The binder covered a patch on a bacterial response regulator where a helix lies beside a strand and its adjoining loops. The helix presents nonpolar side chains, including isoleucine, methionine and leucine, interspersed with acidic ones.

Target sequence: MWWAGEDCFGCGALTGPPDLRVMIVEDQPILAMELELVLADAGCDVVGCAMDRPGAFAIADRERPDFALVDVNLLDGLTGPQIAHRLVSDYGAAVVFLTANPEQIPEGFAGALGAVTKPFDEQTIRGVVAFARQFIFHRTVTTAPKRFRLAPWLSTPPEDIAPH

Starting minibinder, 82 residues: PDILDFDFAAQRQSIADASRGGKLDKKEIRRRVRLYRDVYKQGEARLAAAPSDGSPEAQRLQRLLQRVTDLVALLRAVAHGQ

The two are predicted to dock like this:
């Protein structure tokens, strides 16, 4: 709720909600630049952009992003799901796919929160950011924004608490 | 902004100078990303108008487009302290 801290100067208090540290994994440079502008306007800190798997992991090692927007088809092929899986499992990042080919997303979404199909608009990206903030900082799965396909694993309870 | 007239060396130096001077706040980073995006879009329009993909003009434009992406990567790296 509280965004602006008018009295934050000199006390070290929060000046607003924490910046979401975002990595972009996209091989179309103009789209990556447009995403960076929209993400910055939404209060995100874009920590890097990668076009392939080695680039993505180099940035993740150095910057430790909270969140990543990952395309399925990249310079080194259909490596987006592999990137997403490792970002989730090894780096603890949240991932959303951003792709023209949603049929190429594996059924488990590689641990991603969901997907947005290209083309997209600024309103869609702002909705994804808002959703990601609630998930990452508040551990809350909110209503998926328009044009956002929620991953099936977020709507299915864990099986490990089944009564005997 | 025309990609053929764009001074990449001056931009690289400008990023380095702004970093050393502590002048790369979020507003300045957005301004520079917007400039580089606009140069990139203009370069893509020139590439689409080139006679063929293999022409010397198309090859030059592809190299210049790569240099724009390299500038954005440099700007990000400098902004985050490498």
């Amino acid at each position: 709720m509280w965004w602006a801290g008018e009295d934050c100067f000199g006390c070290g208090a929060l000046t607003g909600p924490p910046d979401l540290r975002v990595m972009i994994v996209e091989d179309q440079p103009i789209l990556a630049m447009e995403l960076e502008l929209v993400l910055a306007d939404a209060g995100c800190d874009v920590v890097g952009c990668a076009m392939d798997r080695p680039g993505a992991f180099a940035i993740a090692d150095r910057e430790r992003p909270d969140f990543a927007l990952v395309d399925v088809n990249l310079l080194d092929g259909l490596t987006g799901p592999q990137i997403a899986h490792r970002l989730v499992s090894d780096y603890g990042a949240a991932v959303v796919f951003l792709t023209a080919n949603p049929e190429q997303i594996p059924e488990g979404f590689a641990g991603a929160l969901g997907a947005v199909t290209k083309p997209f608009d600024e309103q869609t990206i702002r909705g994804v950011v808002a959703f990601a903030r609630q998930f990452i900082f508040h551990r809350t799965v909110t209503t998926a924004p328009k044009r956002f396909r929620l991953a099936p694993w977020l709507s299915t309870p864990p099986e490990d608490i089944a009564p005997h | 902004p025309d990609i053929l007239d764009f001074d990449f060396a001056a931009q690289r130096q400008s990023i380095a100078d702004a970093s050393r001077g502590g002048k790369l706040d979020k507003k300045e980073i957005r301004r520079r990303v917007r400039l580089y995006r606009d140069v990139y879009k203009q370069g893509e329009a020139r590439l689409a108008a080139a006679p063929s993909d293999g022409s010397p003009e198309a090859q030059r434009l592809q190299r210049l487009l790569q240099r724009v992406t390299d500038l954005v990567a440099l700007l990000r790296a400098v902004a985050h302290g490498q």

In the starting design, the binder's second helix lay against the target helix, while its third helix reached across to the strand. Every structure and every effect on binding described here was computed, not measured. Each candidate carried one swap in the parent, meaning the best design up to that point.

## Candidate 1: R30Q

Binder R30, in the second helix, rested against target A40 and hydrogen bonded to its backbone. In the R30Q variant, the predicted interaction with the target was weakened. No reliable pose emerged, so the new contacts were unknown. In this starting arrangement, glutamine may have been too short to maintain the backbone bond.

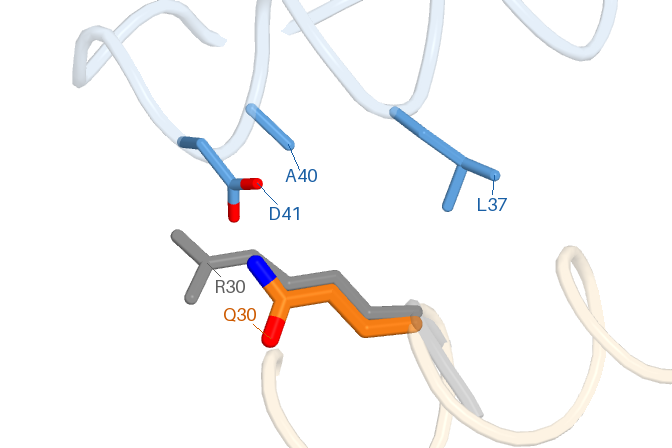
The R30Q variant laid onto the parent's pose, with the old side chain in gray, the new one in orange and target L37, A40 and D41 in blue. Here and below, any dashes link polar atoms that lie close in one sampled model; some don't hold up in repeat predictions, and the text doesn't count them.

## Candidate 2: Y40R

Farther along the second helix, binder Y40 covered target P29, I30 and M33. Introducing Y40R was predicted to lower binding to the target. The candidate could not be placed with certainty, but a flexible, charged side chain was probably a poor substitute for an aromatic ring on this nonpolar patch.

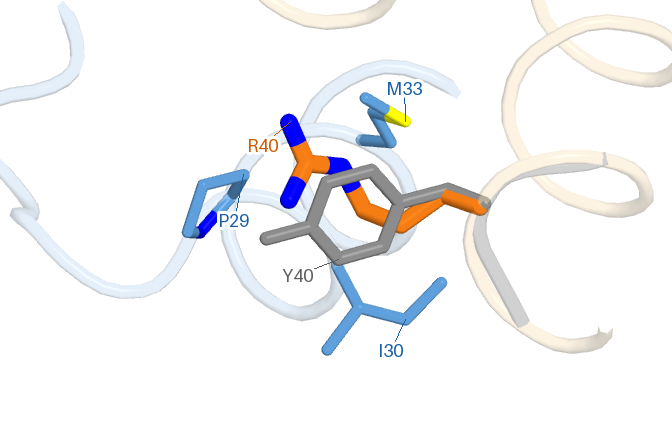
The Y40R variant laid onto the parent's pose, near target P29, I30 and M33.

## Candidate 3: R37P

Binder R37, also in the second helix, lay against target I30, M33, E34 and L37. The R37P variant, set against the parent, was a far weaker binder in the prediction. Its position on the target was unresolved. Proline lacks the amide hydrogen that a helical hydrogen bond requires, so the swap likely distorted the helix as well as removing a long contacting side chain.

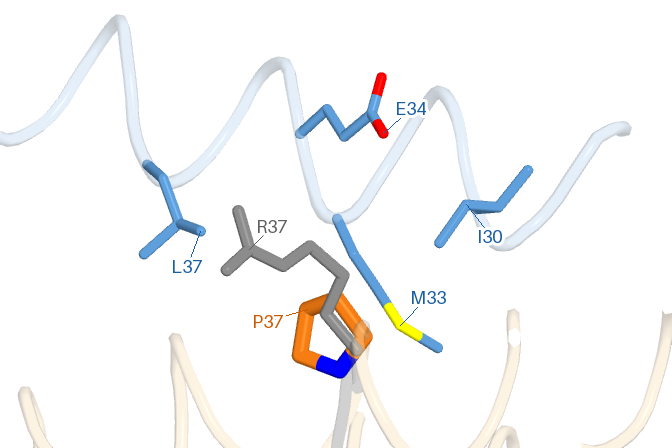
The R37P variant overlaid on the parent's pose, with target I30, M33, E34 and L37.

## Candidate 4: R30W

Tryptophan next replaced binder R30, the arginine bonded to the backbone of target A40. With R30W, the binder was expected to bind less tightly. There was no dependable structure to inspect. Since neither glutamine nor a large ring could stand in for arginine, the starting arrangement may have relied on its combination of reach and hydrogen bonding.

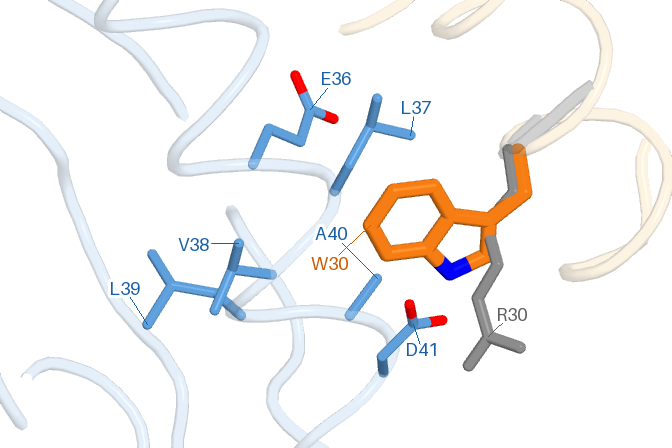
The R30W variant laid onto the parent's pose, beside target residues E36 through D41.

## Candidate 5: K26H

Binder K26, near the start of the second helix, formed a salt bridge with target D19. It seemed that K26H left the predicted affinity lower, and the starting design remained the parent. The variant's pose was uncertain. Histidine is shorter than lysine and mostly uncharged at neutral pH, so it was probably a poorer partner for a carboxylate.

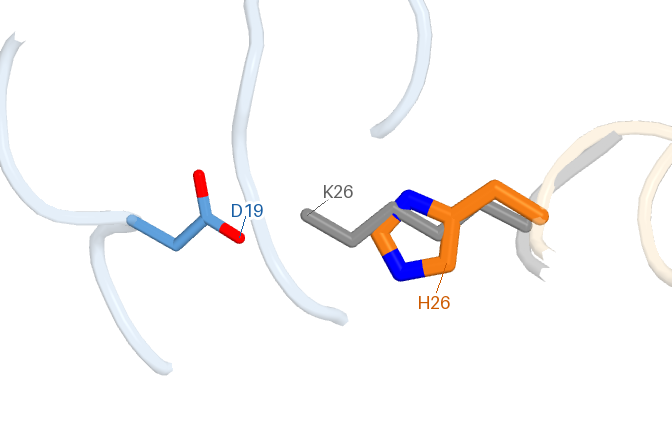
The K26H variant overlaid on the parent's pose, with target D19.

## Candidate 6: H80Y

In the third helix, binder H80 touched target V47 and hydrogen bonded to target D45 and the backbone of V46. In the H80Y variant, the modelled interaction was strengthened, and this candidate became the parent. Y80 hydrogen bonded to target E36 and lay against E36, V47, G48 and C49.

The whole binder also shifted. Its K26 exchanged target D19 for D45 as a salt bridge partner, its R34 paired with target D41, and its V33 reached target M33. Meanwhile, binder R37 lost target I30, and binder Y40 lost target P29. The larger ring likely fitted the strand better, although the gain could also have come from the accompanying rearrangement.

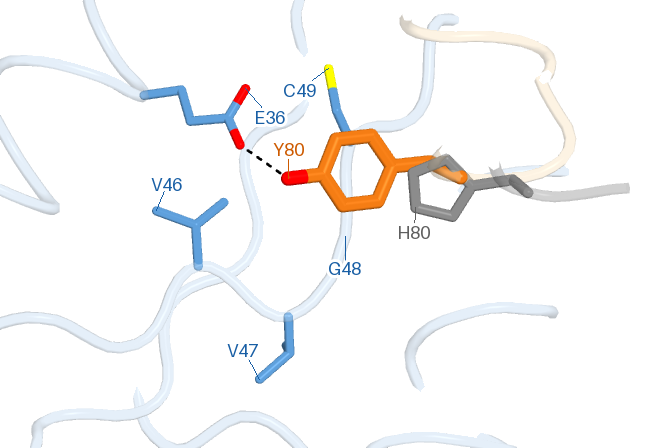
The H80Y swap, with the old binder laid onto the new pose beside target E36, V46, V47, G48 and C49.

## Candidate 7: V33L

Binder V33, in the middle of the second helix, touched target M33 and L37. Introducing V33L was predicted to raise binding greatly, and the swap was carried forward. L33 kept both contacts and also reached target E36. Its extra carbon probably filled the space against the target helix more completely, and leucine also favors a helical backbone more than branched valine does.

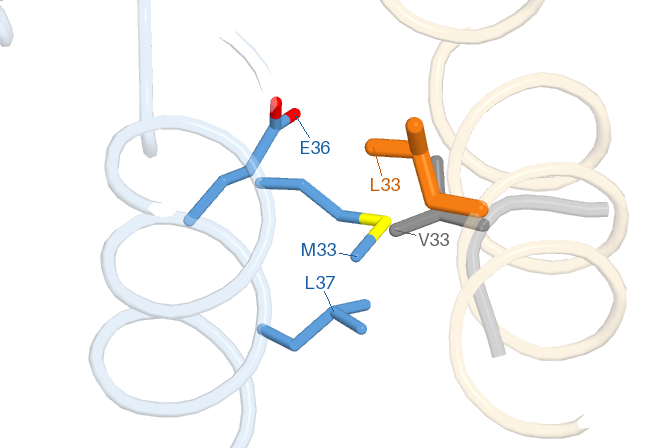
The V33L swap beside target M33, E36 and L37.

## Candidate 8: Y40Q

In the new parent, binder Y40 rested on target I30 alone. Compared with that parent, the Y40Q variant was computed to be a much weaker binder. Q40 made no consistent contact with the target. Together with the earlier arginine swap, this suggested that the position needed a broad, largely nonpolar surface to cover target I30.

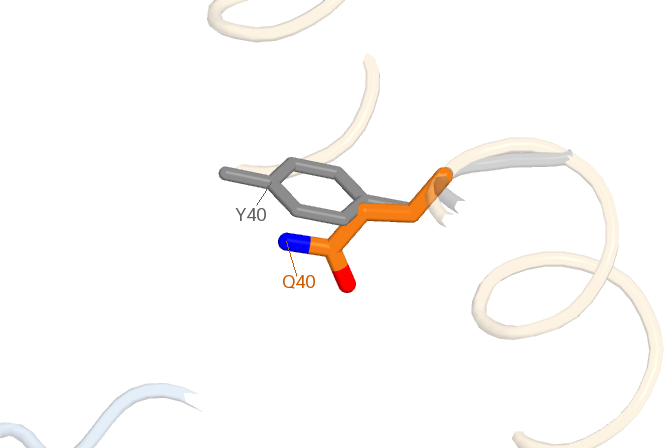
The Y40Q swap, with the old binder laid onto the new pose and no target residue close enough to draw.

## Candidate 9: K26R

Binder K26 now formed a salt bridge with target D45 and a hydrogen bond to the backbone of target V46. With R26 in its place, the binder was expected to bind about as tightly, and the parent kept lysine. Arginine reproduced both interactions. Considered alongside histidine, it implied that a long, positively charged side chain mattered more than the exact shape of its tip.

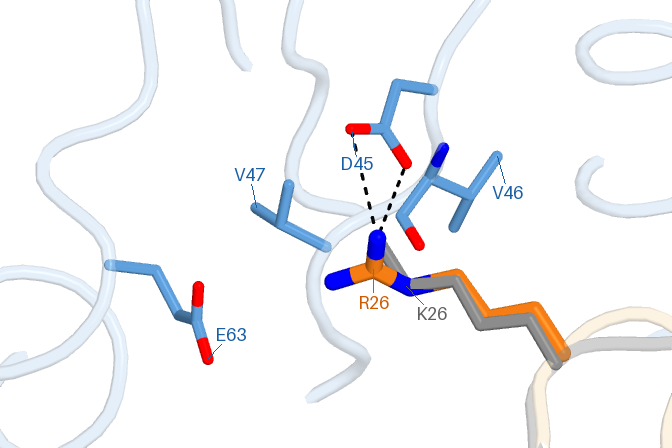
The K26R swap near target D45, V46, V47 and E63.

## Candidate 10: R76L

Binder R76, in the third helix, contacted target A32 and C49 and formed a salt bridge with target E36. The R76L swap appeared to leave the predicted affinity far higher, and it joined H80Y and V33L in the parent.

L76 only grazed target P29, A32, M33, E36 and C49. Elsewhere, binder Y80 gained contact with target V47 and a backbone hydrogen bond to target R62, while binder V72 lost target I30. Leucine's light contacts did not by themselves explain so large a gain. Possibly a compact nonpolar residue let the helix settle better and avoided the cost of partly burying a charge, which a salt bridge does not always repay.

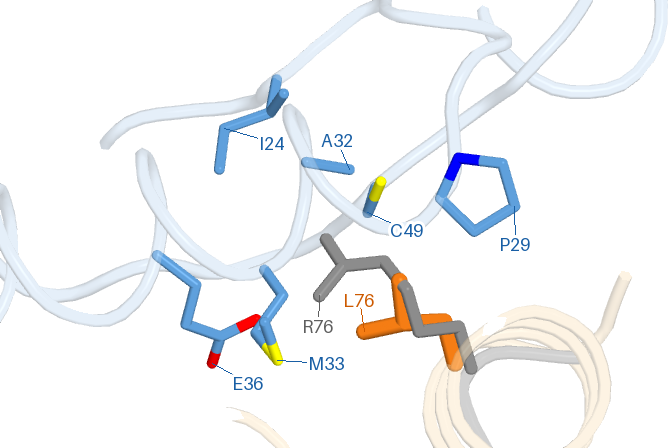
The R76L swap among target I24, P29, A32, M33, E36 and C49.

## Candidate 11: V72W

One turn earlier in the third helix, binder V72 sat against target P29 and M33. In the V72W variant, the computed interaction was greatly weakened. W72 retained those partners and added target A32, C49 and M51, and binder R30 gained a salt bridge with target D41. However, binder L33, T69 and A73 lost their contacts with target M33, I30 and P29, respectively. The bulky ring probably made its own contacts by displacing its neighbors.

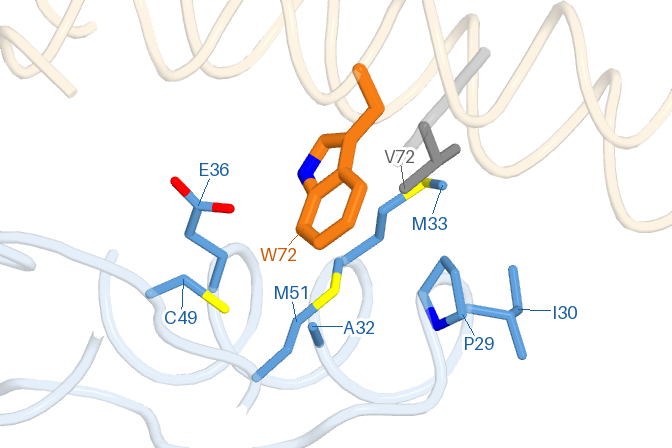
The V72W swap among target P29, I30, A32, M33, E36, C49 and M51.

## Candidate 12: R34L

Binder R34, in the second helix, leaned on target L37 and formed a salt bridge with target D41. Introducing R34L was predicted to leave binding essentially intact, and the parent was retained. L34 still touched target L37, but the salt bridge disappeared, as did the contact between binder R30 and target L37. The charge pair apparently contributed little, perhaps because water competed for both partners.

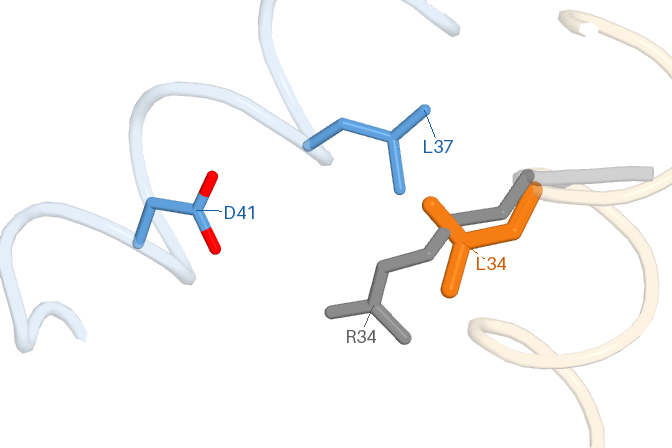
The R34L swap beside target L37 and D41.

## Candidate 13: L33K

Binder L33 nestled against target M33, E36 and L37. The L33K variant, set against the parent, was a weaker predicted binder. K33 kept these neighbors and added a salt bridge with target E36, while binder R30, Y36 and V72 gained contacts with target D41, M33 and I30, respectively.

In exchange, binder K26 lost its salt bridge with target D45, binder R30 left target A40, and binder R37 left target M33. A charge amid this nonpolar packing likely cost more than the new pairing returned.

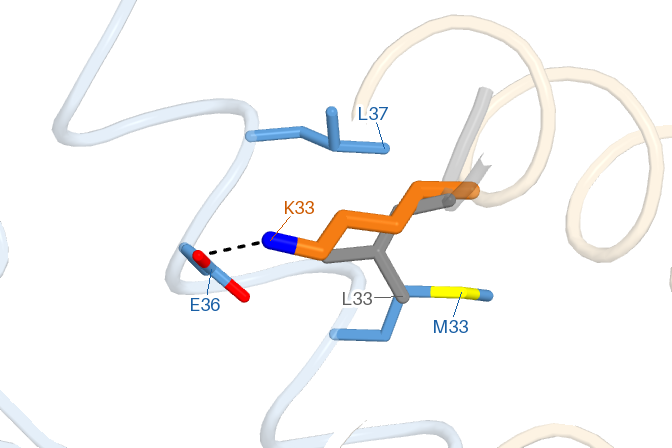
The L33K swap beside target M33, E36 and L37.

## Candidate 14: R37Y

Binder R37 now lay across target M33 and L37. With R37Y, the binder was expected to hold the target about as tightly, and the swap was not adopted. Y37 kept both contacts and added target E34, while binder R30 formed a salt bridge with target E36. Either a ring or arginine's long stem could apparently supply the packing, which was consistent with proline having harmed the helix itself.

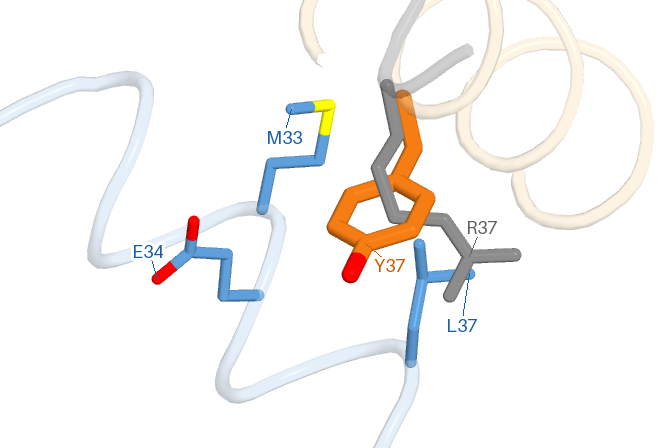
The R37Y swap beside target M33, E34 and L37.

## Candidate 15: R30E

Binder R30 touched target L37 and A40 in this parent, without its original backbone hydrogen bond. It seemed that R30E left the computed affinity roughly where it was, so arginine stayed. E30 touched only target A40. This tolerance of a reversed charge contrasted with the glutamine and tryptophan results, but those came from the starting design. The position probably mattered less once the pose had shifted and other contacts supported the interface.

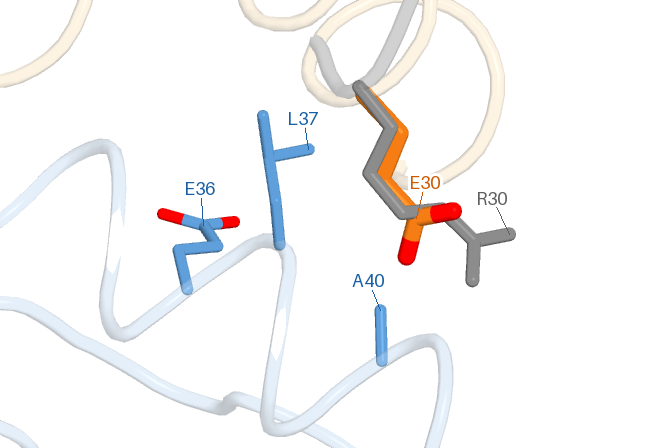
The R30E swap near target E36, L37 and A40.

## Candidate 16: K41Y

Binder K41, in the second helix, made only glancing contact with target E34. In the K41Y variant, the predicted interaction was preserved, and the parent was unchanged. Y41 lay against target E34 and hydrogen bonded to it. At the edge of the interface, such a bond may simply have replaced one with water.

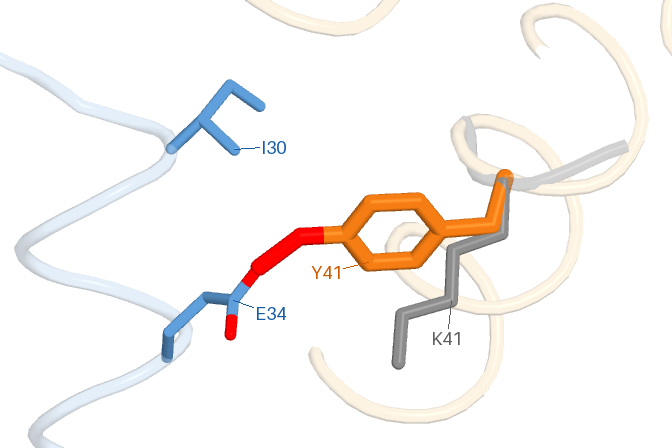
The K41Y swap near target I30 and E34.

## The resulting design and the target's preferences

The best design combined H80Y, V33L and R76L. It was predicted to bind far better than the starting design, and its interface was modelled with confidence.

Final sequence: PDILDFDFAAQRQSIADASRGGKLDKKEIRRRLRLYRDVYKQGEARLAAAPSDGSPEAQRLQRLLQRVTDLVALLLAVAYGQ

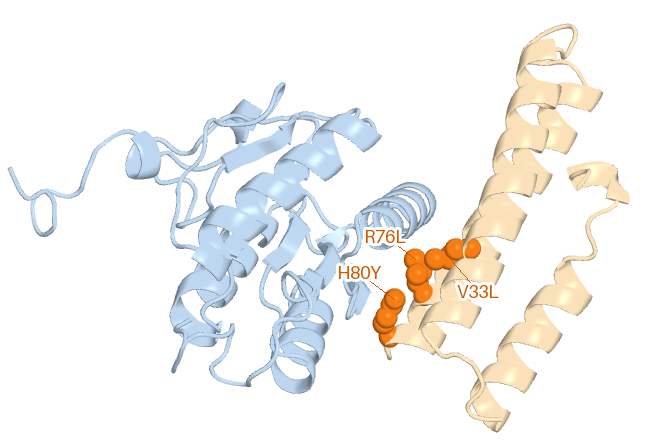
The whole final complex, with the target in pale blue, the binder in pale orange and the changed side chains L33, L76 and Y80 as orange spheres.

The predictions favored nonpolar side chains of suitable size against the target helix: leucine at binder positions 33 and 76, a small residue such as valine at 72, and tyrosine at 40 over target I30. Around this core, they favored tyrosine at binder position 80, spanning the target strand and E36, and lysine or arginine at 26, facing target D45. Binder positions 30, 34, 37 and 41 tolerated the swaps tried in the final parent, although 30 had been sensitive in the starting pose.

They disfavored proline within the second helix, histidine at 26, a bulky ring at 72, a flexible polar residue at 40, and positive charge at 33 or 76, even when it could pair with target E36. On this surface, well-fitted nonpolar packing was predicted to count for more than additional salt bridges.